Interviewer: The target is a CheW-like domain-containing protein from unclassified Deltaproteobacteria.

Target sequence: MIQFFYRRPKFPVLCDVQGVLIGAGTPRQFSDAIGSIKLPAGGHLPLIDAAAEGWTLVVDYMTVSPLTSKKRWTKKEVIAVFNGSKTARRAGLEYPLRSLSSKRFDRILRDIVKLVLNANKLVERDRAT

Starting nanobody, numbered sequentially: QVQLVESGGGLVQAGGSLRLSCAASGSISSIYAVGWYRQAPGKQRELVAVIFDKGTTLYADSVEGRSTISSDNAKNTVYLQLSSLKPEDTAVYYCNANTGRSSLTADGGGYWGQGTQVTVSS

Structure prediction before any mutation:
């Protein structure tokens, strides 16, 4: 079970596990997704929330902390995280960098989380077959 | 039960350094993490740094590169070394001992010290 130290991020969230992305719309969905994969021991993994705030997943404690080296994320930065990820590349997906002024950050994050969730479902089906 | 006593605060010139201490007593074997927090007048309490029971440390971006949290287990004391102090570091500094329960509110999980005042003059 994932713990939240001090306060919670605004969901949905995106966590970068060494280029494999985990997206979740709720704390329970995030806890289930993180618990189902192998995490790097001693890892401090970046997590981005719907308010463009950065967080750290402390792997050895299964704890999401507001203490992080990167507190604020731009629209371009979160799109670069997705487009450069193993998750997006394996699925042949790209999130466009155009028309960003017409979209709020939380809209972009929700879109990316949906793409990540769909891409991860395809990987799970392939492993089950 | 855990009791915490902060010390080491005071008045310091901008650019100076202080070492804050958090001495713990009581049922200290259950402590999962010790966090340093600060609260300036009229502002919300903010988390500054944390040290976990196995030595992992994390820092707020506002003090990263200017602070070090450490422990001396023989003395049951956690330290926060602050350097390159700025007037915006002026606050009451508190330590909190978390026993593995979530601290979702200021009065949720854990034990608090009384605080120590840090004042940074320009």
């Amino acid at each position: 079970m994932i713990q939240f130290f001090y306060r919670r991020p605004k969901f949905p969230v995106l966590c970068d596990v060494q280029g494999v992305l985990i997206g979740a719309g709720t704390p329970r969905q995030f806890s289930d997704a993180i618990g189902s994969i192998k995490l790097p021991a001693g890892g401090h993994l970046p997590l981005i929330d719907a308010a463009a705030e950065g967080w750290t997943l402390v792997v050895d404690y299964m704890t999401v902390s507001p203490l992080t080296s990167k507190k604020r994320w731009t629209k371009k930065e979160v799109i670069a995280v997705f487009n450069g990820s193993k998750t997006a590349r394996r699925a042949g997906l790209e999130y466009p960098l155009r028309s960003l002024s017409s979209k709020r950050f939380d809209r972009i994050l929700r879109d990316i989380v949906k793409l990540v969730l769909n891409a991860n479902k395809l990987v799970e089906r392939d492993r089950a077959t | 039960q855990v009791q915490l006593v902060e010390s080491g605060g005071g008045l310091v010139q901008a650019g100076g350094s202080l070492r804050l201490s958090c001495a713990a007593s009581g049922s200290i074997s259950s402590i999962y993490a010790v966090g340093w927090y600060r609260q300036a007048p009229g502002k919300q309490r903010e988390l500054v740094a944390v040290i976990f029971d196995k030595g992992t440390t994390l820092y707020a971006d506002s003090v990263e590169g200017r602070s070090t949290i450490s422990s001396d287990n023989a003395k049951n004391t956690v330290y926060l070394q602050l350097s390159s102090l700025k007037p915006e570091d002026t606050a009451v500094y508190y330590c909190n001992a978390n026993t593995g329960r979530s601290s979702l509110t200021a009065d949720g999980g854990g034990y608090w010290g009384q605080g120590t005042q840090v004042t940074v003059s320009s």

Designer: Every structure and outcome here is a computed prediction, untested by experiment.

Interviewer: The first mutant is K54->H in the binder's CDR2. The lysine rests against target Y61 and hydrogen-bonds to it through its own backbone. What happens?

Designer: Predicted affinity is far lower, and no reliable binding pose emerges. Histidine keeps the backbone atoms, so perhaps its ring fits here less easily than lysine's flexible chain.

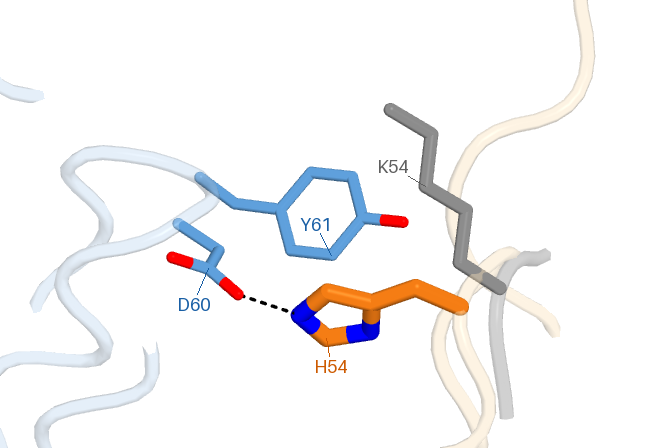
K54->H near target D60 and Y61, with the old side chain gray, the new one orange and target residues blue. The close-ups each come from a single predicted structure, whose polar contacts are dashed; a bond that most other predictions lack is treated as absent in the text.

Interviewer: What about D107->P in CDR3, where the aspartate makes no lasting contact with the target?

Designer: It is predicted to improve binding, and becomes the best design so far. The proline has no steady partner either, but binder L104 gains a backbone-to-backbone hydrogen bond with target Y6. Proline restricts backbone rotation, which may hold the loop in a suitable shape.

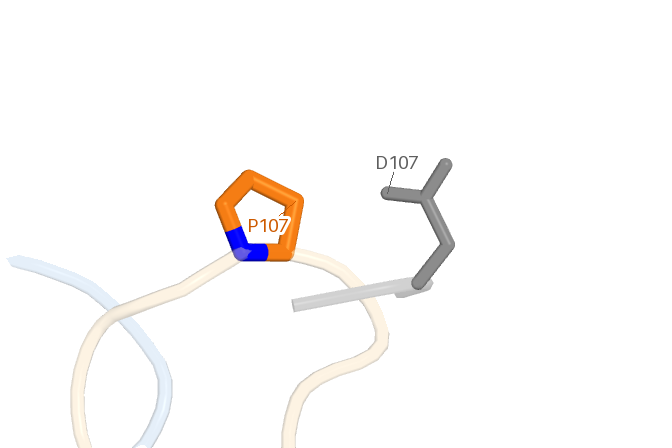
D107->P in overlay, with no target residue close enough to draw.

Interviewer: Next is T105->D in CDR3. The threonine lies against target F4.

Designer: This is a poorer predicted binder, so threonine stays. The aspartate leaves F4 and only grazes target R8, probably too little to repay the lost packing.

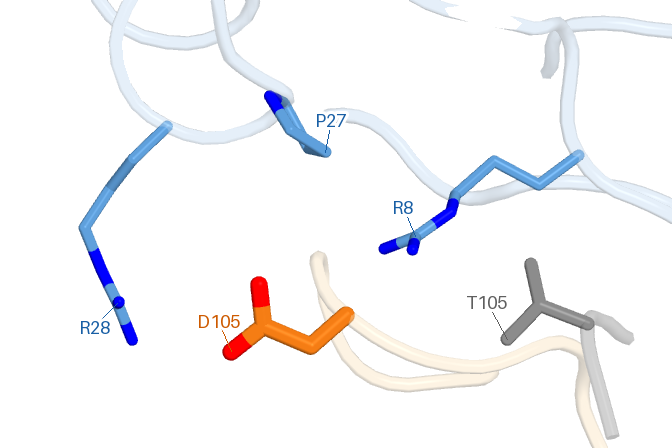
T105->D in overlay, with target R8, P27 and R28.

Interviewer: And A106->S, at a CDR3 alanine that just brushes target Y6?

Designer: That is predicted to impair binding severely, leaving no dependable pose. The loop may have little room here, though so faint a contact doesn't explain the result.

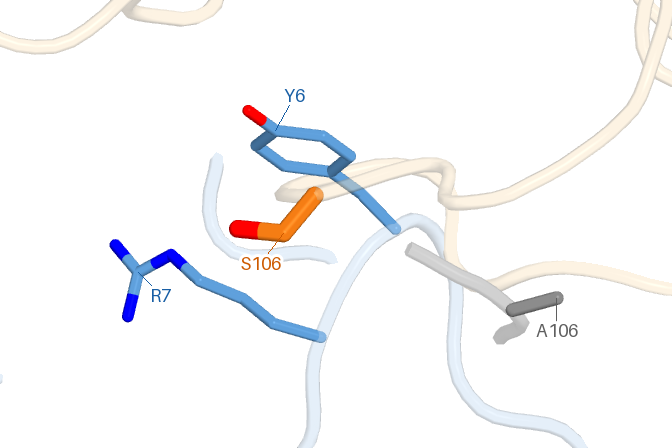
A106->S in overlay, with target Y6 and R7.

Interviewer: Now two CDR3 replacements together, N98->R and T99->V. The asparagine lightly touches target F5, and the threonine has no regular partner.

Designer: Predicted affinity is higher, making this the best design so far. R98 lies against F5, as arginine's long, flat-ended side chain often does with aromatic rings, while V99 makes no steady contact. Binder R101 also gains hydrogen bonds to the backbone of target M1, Y61 and M62. The loop seems better seated, but neither replacement can take the credit alone.

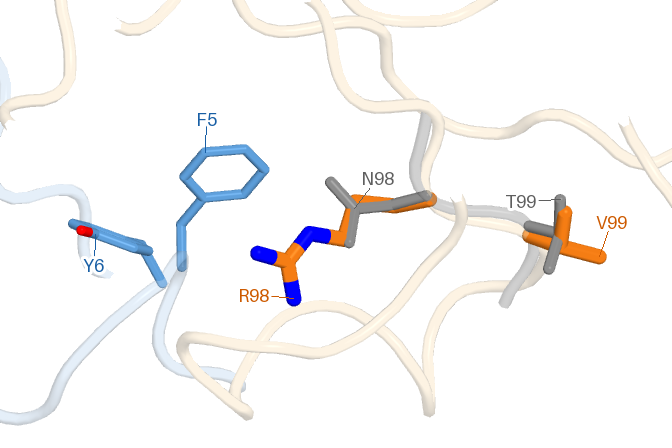
N98->R and T99->V, with target F5 and Y6.

Interviewer: How does K54->V fare? The lysine's backbone still bonds to target Y61.

Designer: It is a much poorer predicted binder, with no trustworthy pose. Since histidine also loses the pose, this CDR2 turn may need a shape that a flexible, unbranched side chain allows more readily.

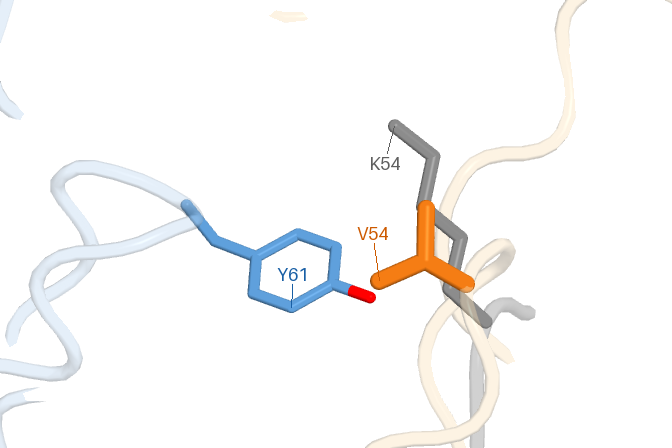
K54->V beside target Y61.

Interviewer: Take G55->F in CDR2 with A106->I. The glycine skims target Y61, and the alanine skims target Y6.

Designer: The pair is predicted to diminish binding greatly. Neither new side chain finds a steady partner. Binder D53 gains packing on target Y61, and binder L58 on target T56, but hydrogen bonds disappear from binder R45, K54 and R101 to target Y6, Y61 and M62, respectively. Extra bulk at either position could be shifting the binder.

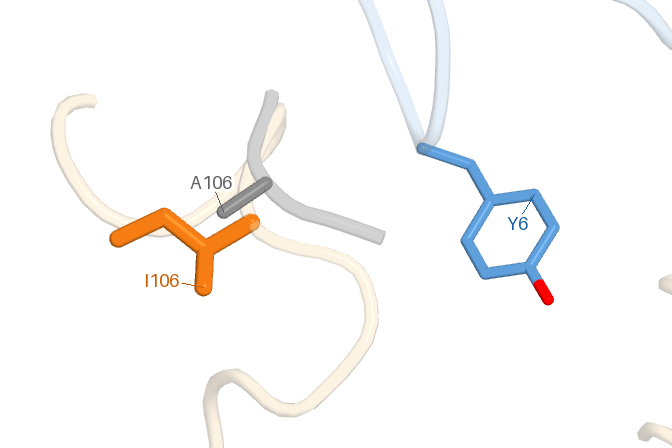
A106->I beside target Y6.

Interviewer: What of G55->S with P107->Y? The glycine is at the edge of target Y61, and the proline by now rests on target Y6.

Designer: Predicted affinity is much lower, and the complex has no convincing pose. Glycine permits unusual backbone angles and proline limits them, so either replacement could disturb a loop.

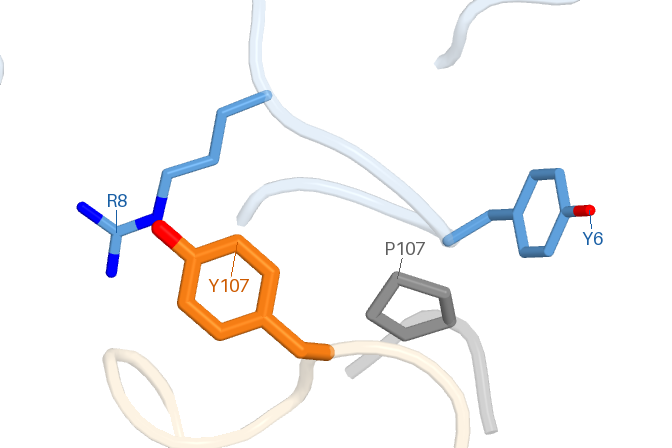
P107->Y in overlay, with target Y6 and R8.

Interviewer: Suppose two starting residues return, through R98->N and P107->D. The arginine currently contacts target F5, and the proline target Y6.

Designer: That is predicted to impair binding heavily. N98 still meets F5, but D107 hardly reaches Y6. Binder R101 loses its bonds to target M1 and Y61, and binder T56 leaves Y61, although binder K54 and L104 gain packing on target Y61 and F4. V99 remains, so it evidently cannot sustain the improvement by itself.

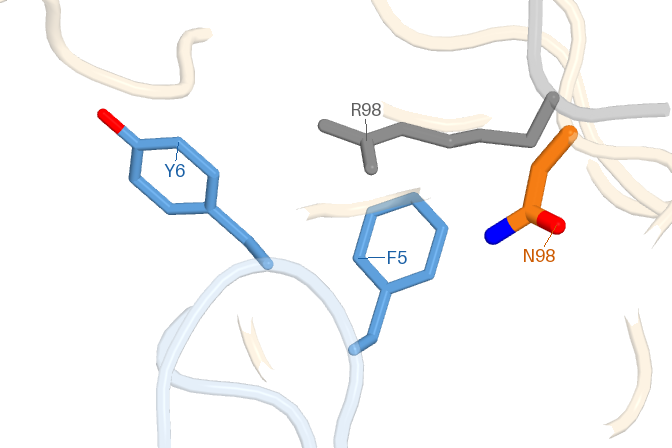
R98->N beside target F5 and Y6.

Interviewer: Then R101->N in CDR3. This arginine bonds to the backbone of target M1, Y61 and M62, and leans on target Q3 and M62.

Designer: The mutant is a far poorer predicted binder and finds no reliable pose. Asparagine can donate hydrogen bonds, but is probably too short to bridge those two stretches of the target.

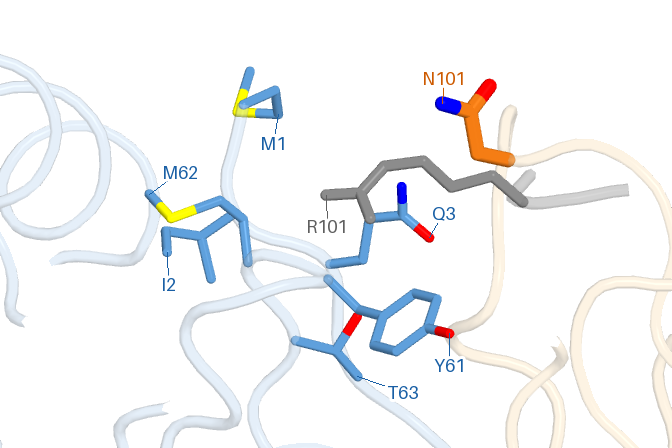
R101->N among target M1, I2, Q3, Y61, M62 and T63.

Interviewer: How about A33->K in CDR1 with L58->I in CDR2? The alanine grazes target F5, while the leucine nestles against target H44, V58 and L67.

Designer: Predicted affinity is sharply lower, without a credible pose. Lysine might crowd F5, or isoleucine's earlier branch might spoil the leucine's fit. This pair cannot separate the two.

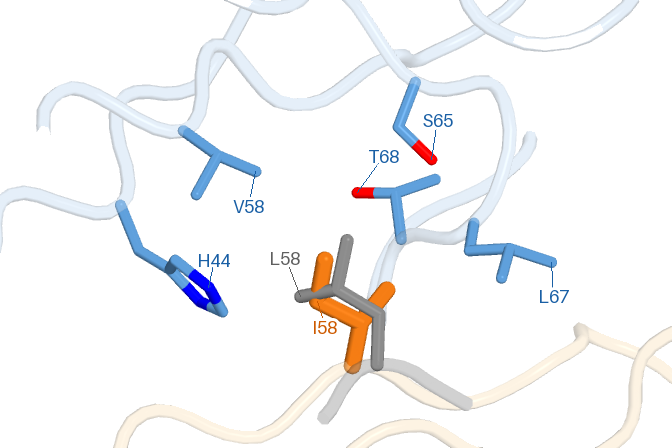
L58->I with target H44, V58, S65, L67 and T68.

Interviewer: And Y32->W in CDR1, where the tyrosine sits against target Y61?

Designer: This is predicted to diminish binding. The tryptophan lies on target F5 instead. Binder K54 gains packing on target Y61, but binder T56 loses it, and binder R101 gives up its bonds to target M1 and Y61. The larger ring seems to unsettle its neighbors.

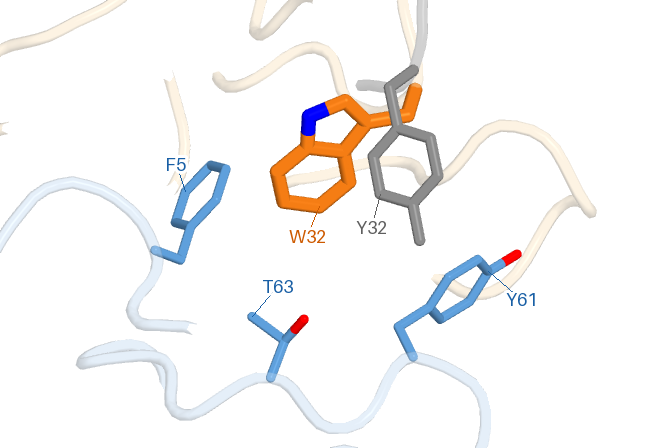
Y32->W with target F5, Y61 and T63.

Interviewer: What does P107->G do, given the proline's contact with target Y6?

Designer: Predicted affinity is far lower. Glycine makes no steady contact, and binder R101 loses its bonds to target M1 and M62. Binder K54 again replaces binder T56 in packing on target Y61. This isolates the proline, which likely supplies both a surface for Y6 and stiffness for the loop.

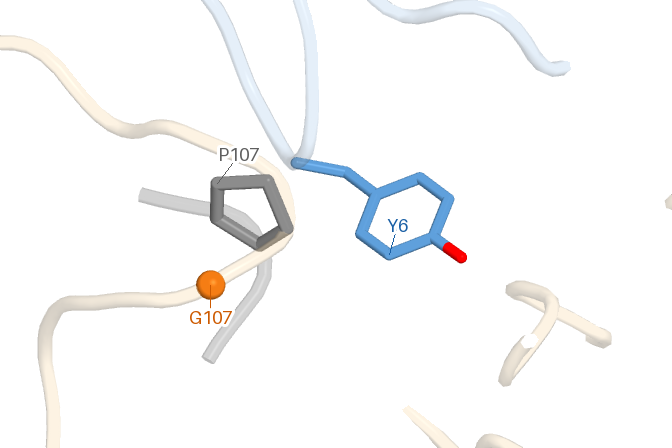
P107->G beside target Y6.

Interviewer: Consider R101->G with A106->V. The arginine links target M1, Q3, Y61 and M62, and the alanine touches target Y6 only lightly.

Designer: Together they give a much poorer predicted binder, with no dependable pose. Glycine cannot supply arginine's side-chain bonds, and valine may add crowding.

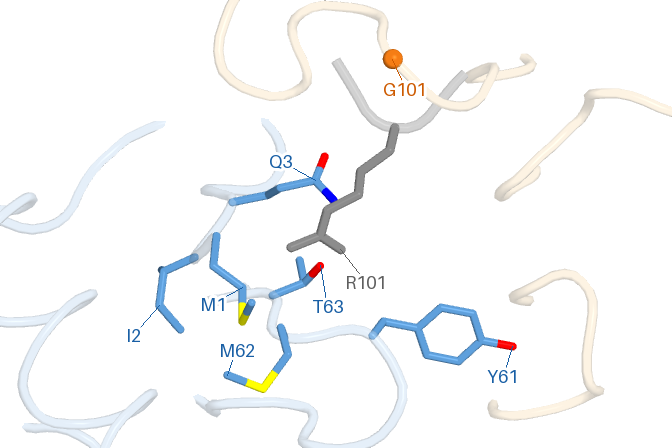
R101->G with target M1, I2, Q3, Y61, M62 and T63.

Interviewer: And R101->G alone, at the arginine holding those same target residues?

Designer: It too is predicted to impair binding severely, and the pose is again unreliable. Removing the arginine is enough without the valine. As with asparagine, the likely problem is lost reach.

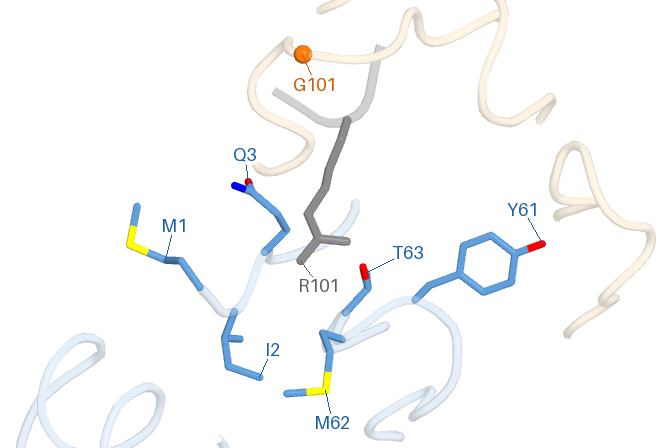
R101->G in overlay, with target M1, I2, Q3, Y61, M62 and T63.

Interviewer: What about T105->D on the best design so far? Here the threonine hydrogen-bonds to the backbone of target F4, including through its own backbone, and lies against target F4 and R8.

Designer: This time it is predicted to boost binding, and it is kept. The aspartate gives up those hydrogen bonds but stays against F4 and forms a salt bridge with R8, while binder L104 gains contact with target Q3. The same replacement lowered predicted affinity before R98 and V99 arrived, so that pair may position the loop where the opposite charges can meet.

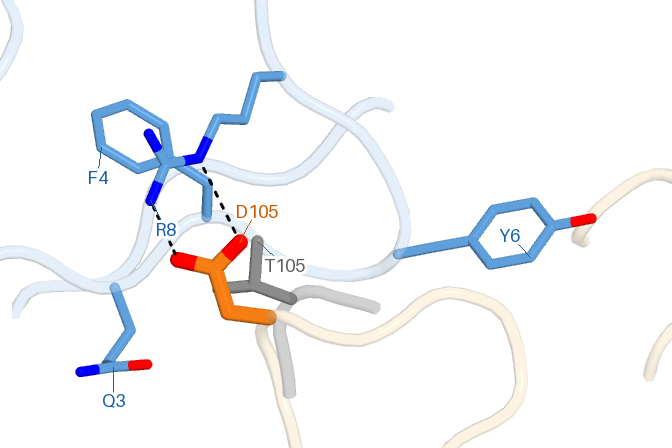
T105->D with target Q3, F4, Y6 and R8.

Interviewer: Which design is best overall?

Designer: That last mutant, carrying N98->R, T99->V, T105->D and D107->P. Its predicted affinity is far higher than the starting design's, and its interface is modelled with confidence.

Final sequence: QVQLVESGGGLVQAGGSLRLSCAASGSISSIYAVGWYRQAPGKQRELVAVIFDKGTTLYADSVEGRSTISSDNAKNTVYLQLSSLKPEDTAVYYCNARVGRSSLDAPGGGYWGQGTQVTVSS

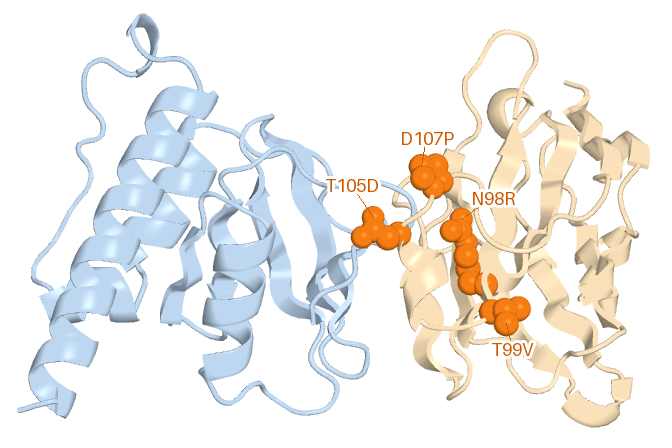
The final complex, with the target pale blue, the binder pale orange and side chains that differ from the start as orange spheres.

Interviewer: What does this target want from a binder?

Designer: The predictions favor covering its aromatic residues and hydrogen-bonding to its exposed backbone. Target F5, Y6 and L67 are met by hydrophobic binder residues, including Y37, L47, V50, L58 and L104. Target Y61 is surrounded by binder Y32, F52, D53, K54 and T56.

In the binder's CDR3, the predictions favor arginine at 101 to reach the target's backbone, R98 against target F5 together with V99, and a rigid proline at 107 against target Y6. With that loop in place, they favor aspartate at 105 facing target R8.

They disfavor shortening binder R101, loosening 107 with glycine, enlarging Y32, and putting histidine or valine at 54 or serine at 106. Keeping binder A33, G55 and L58 also looks prudent, though those were changed only in pairs.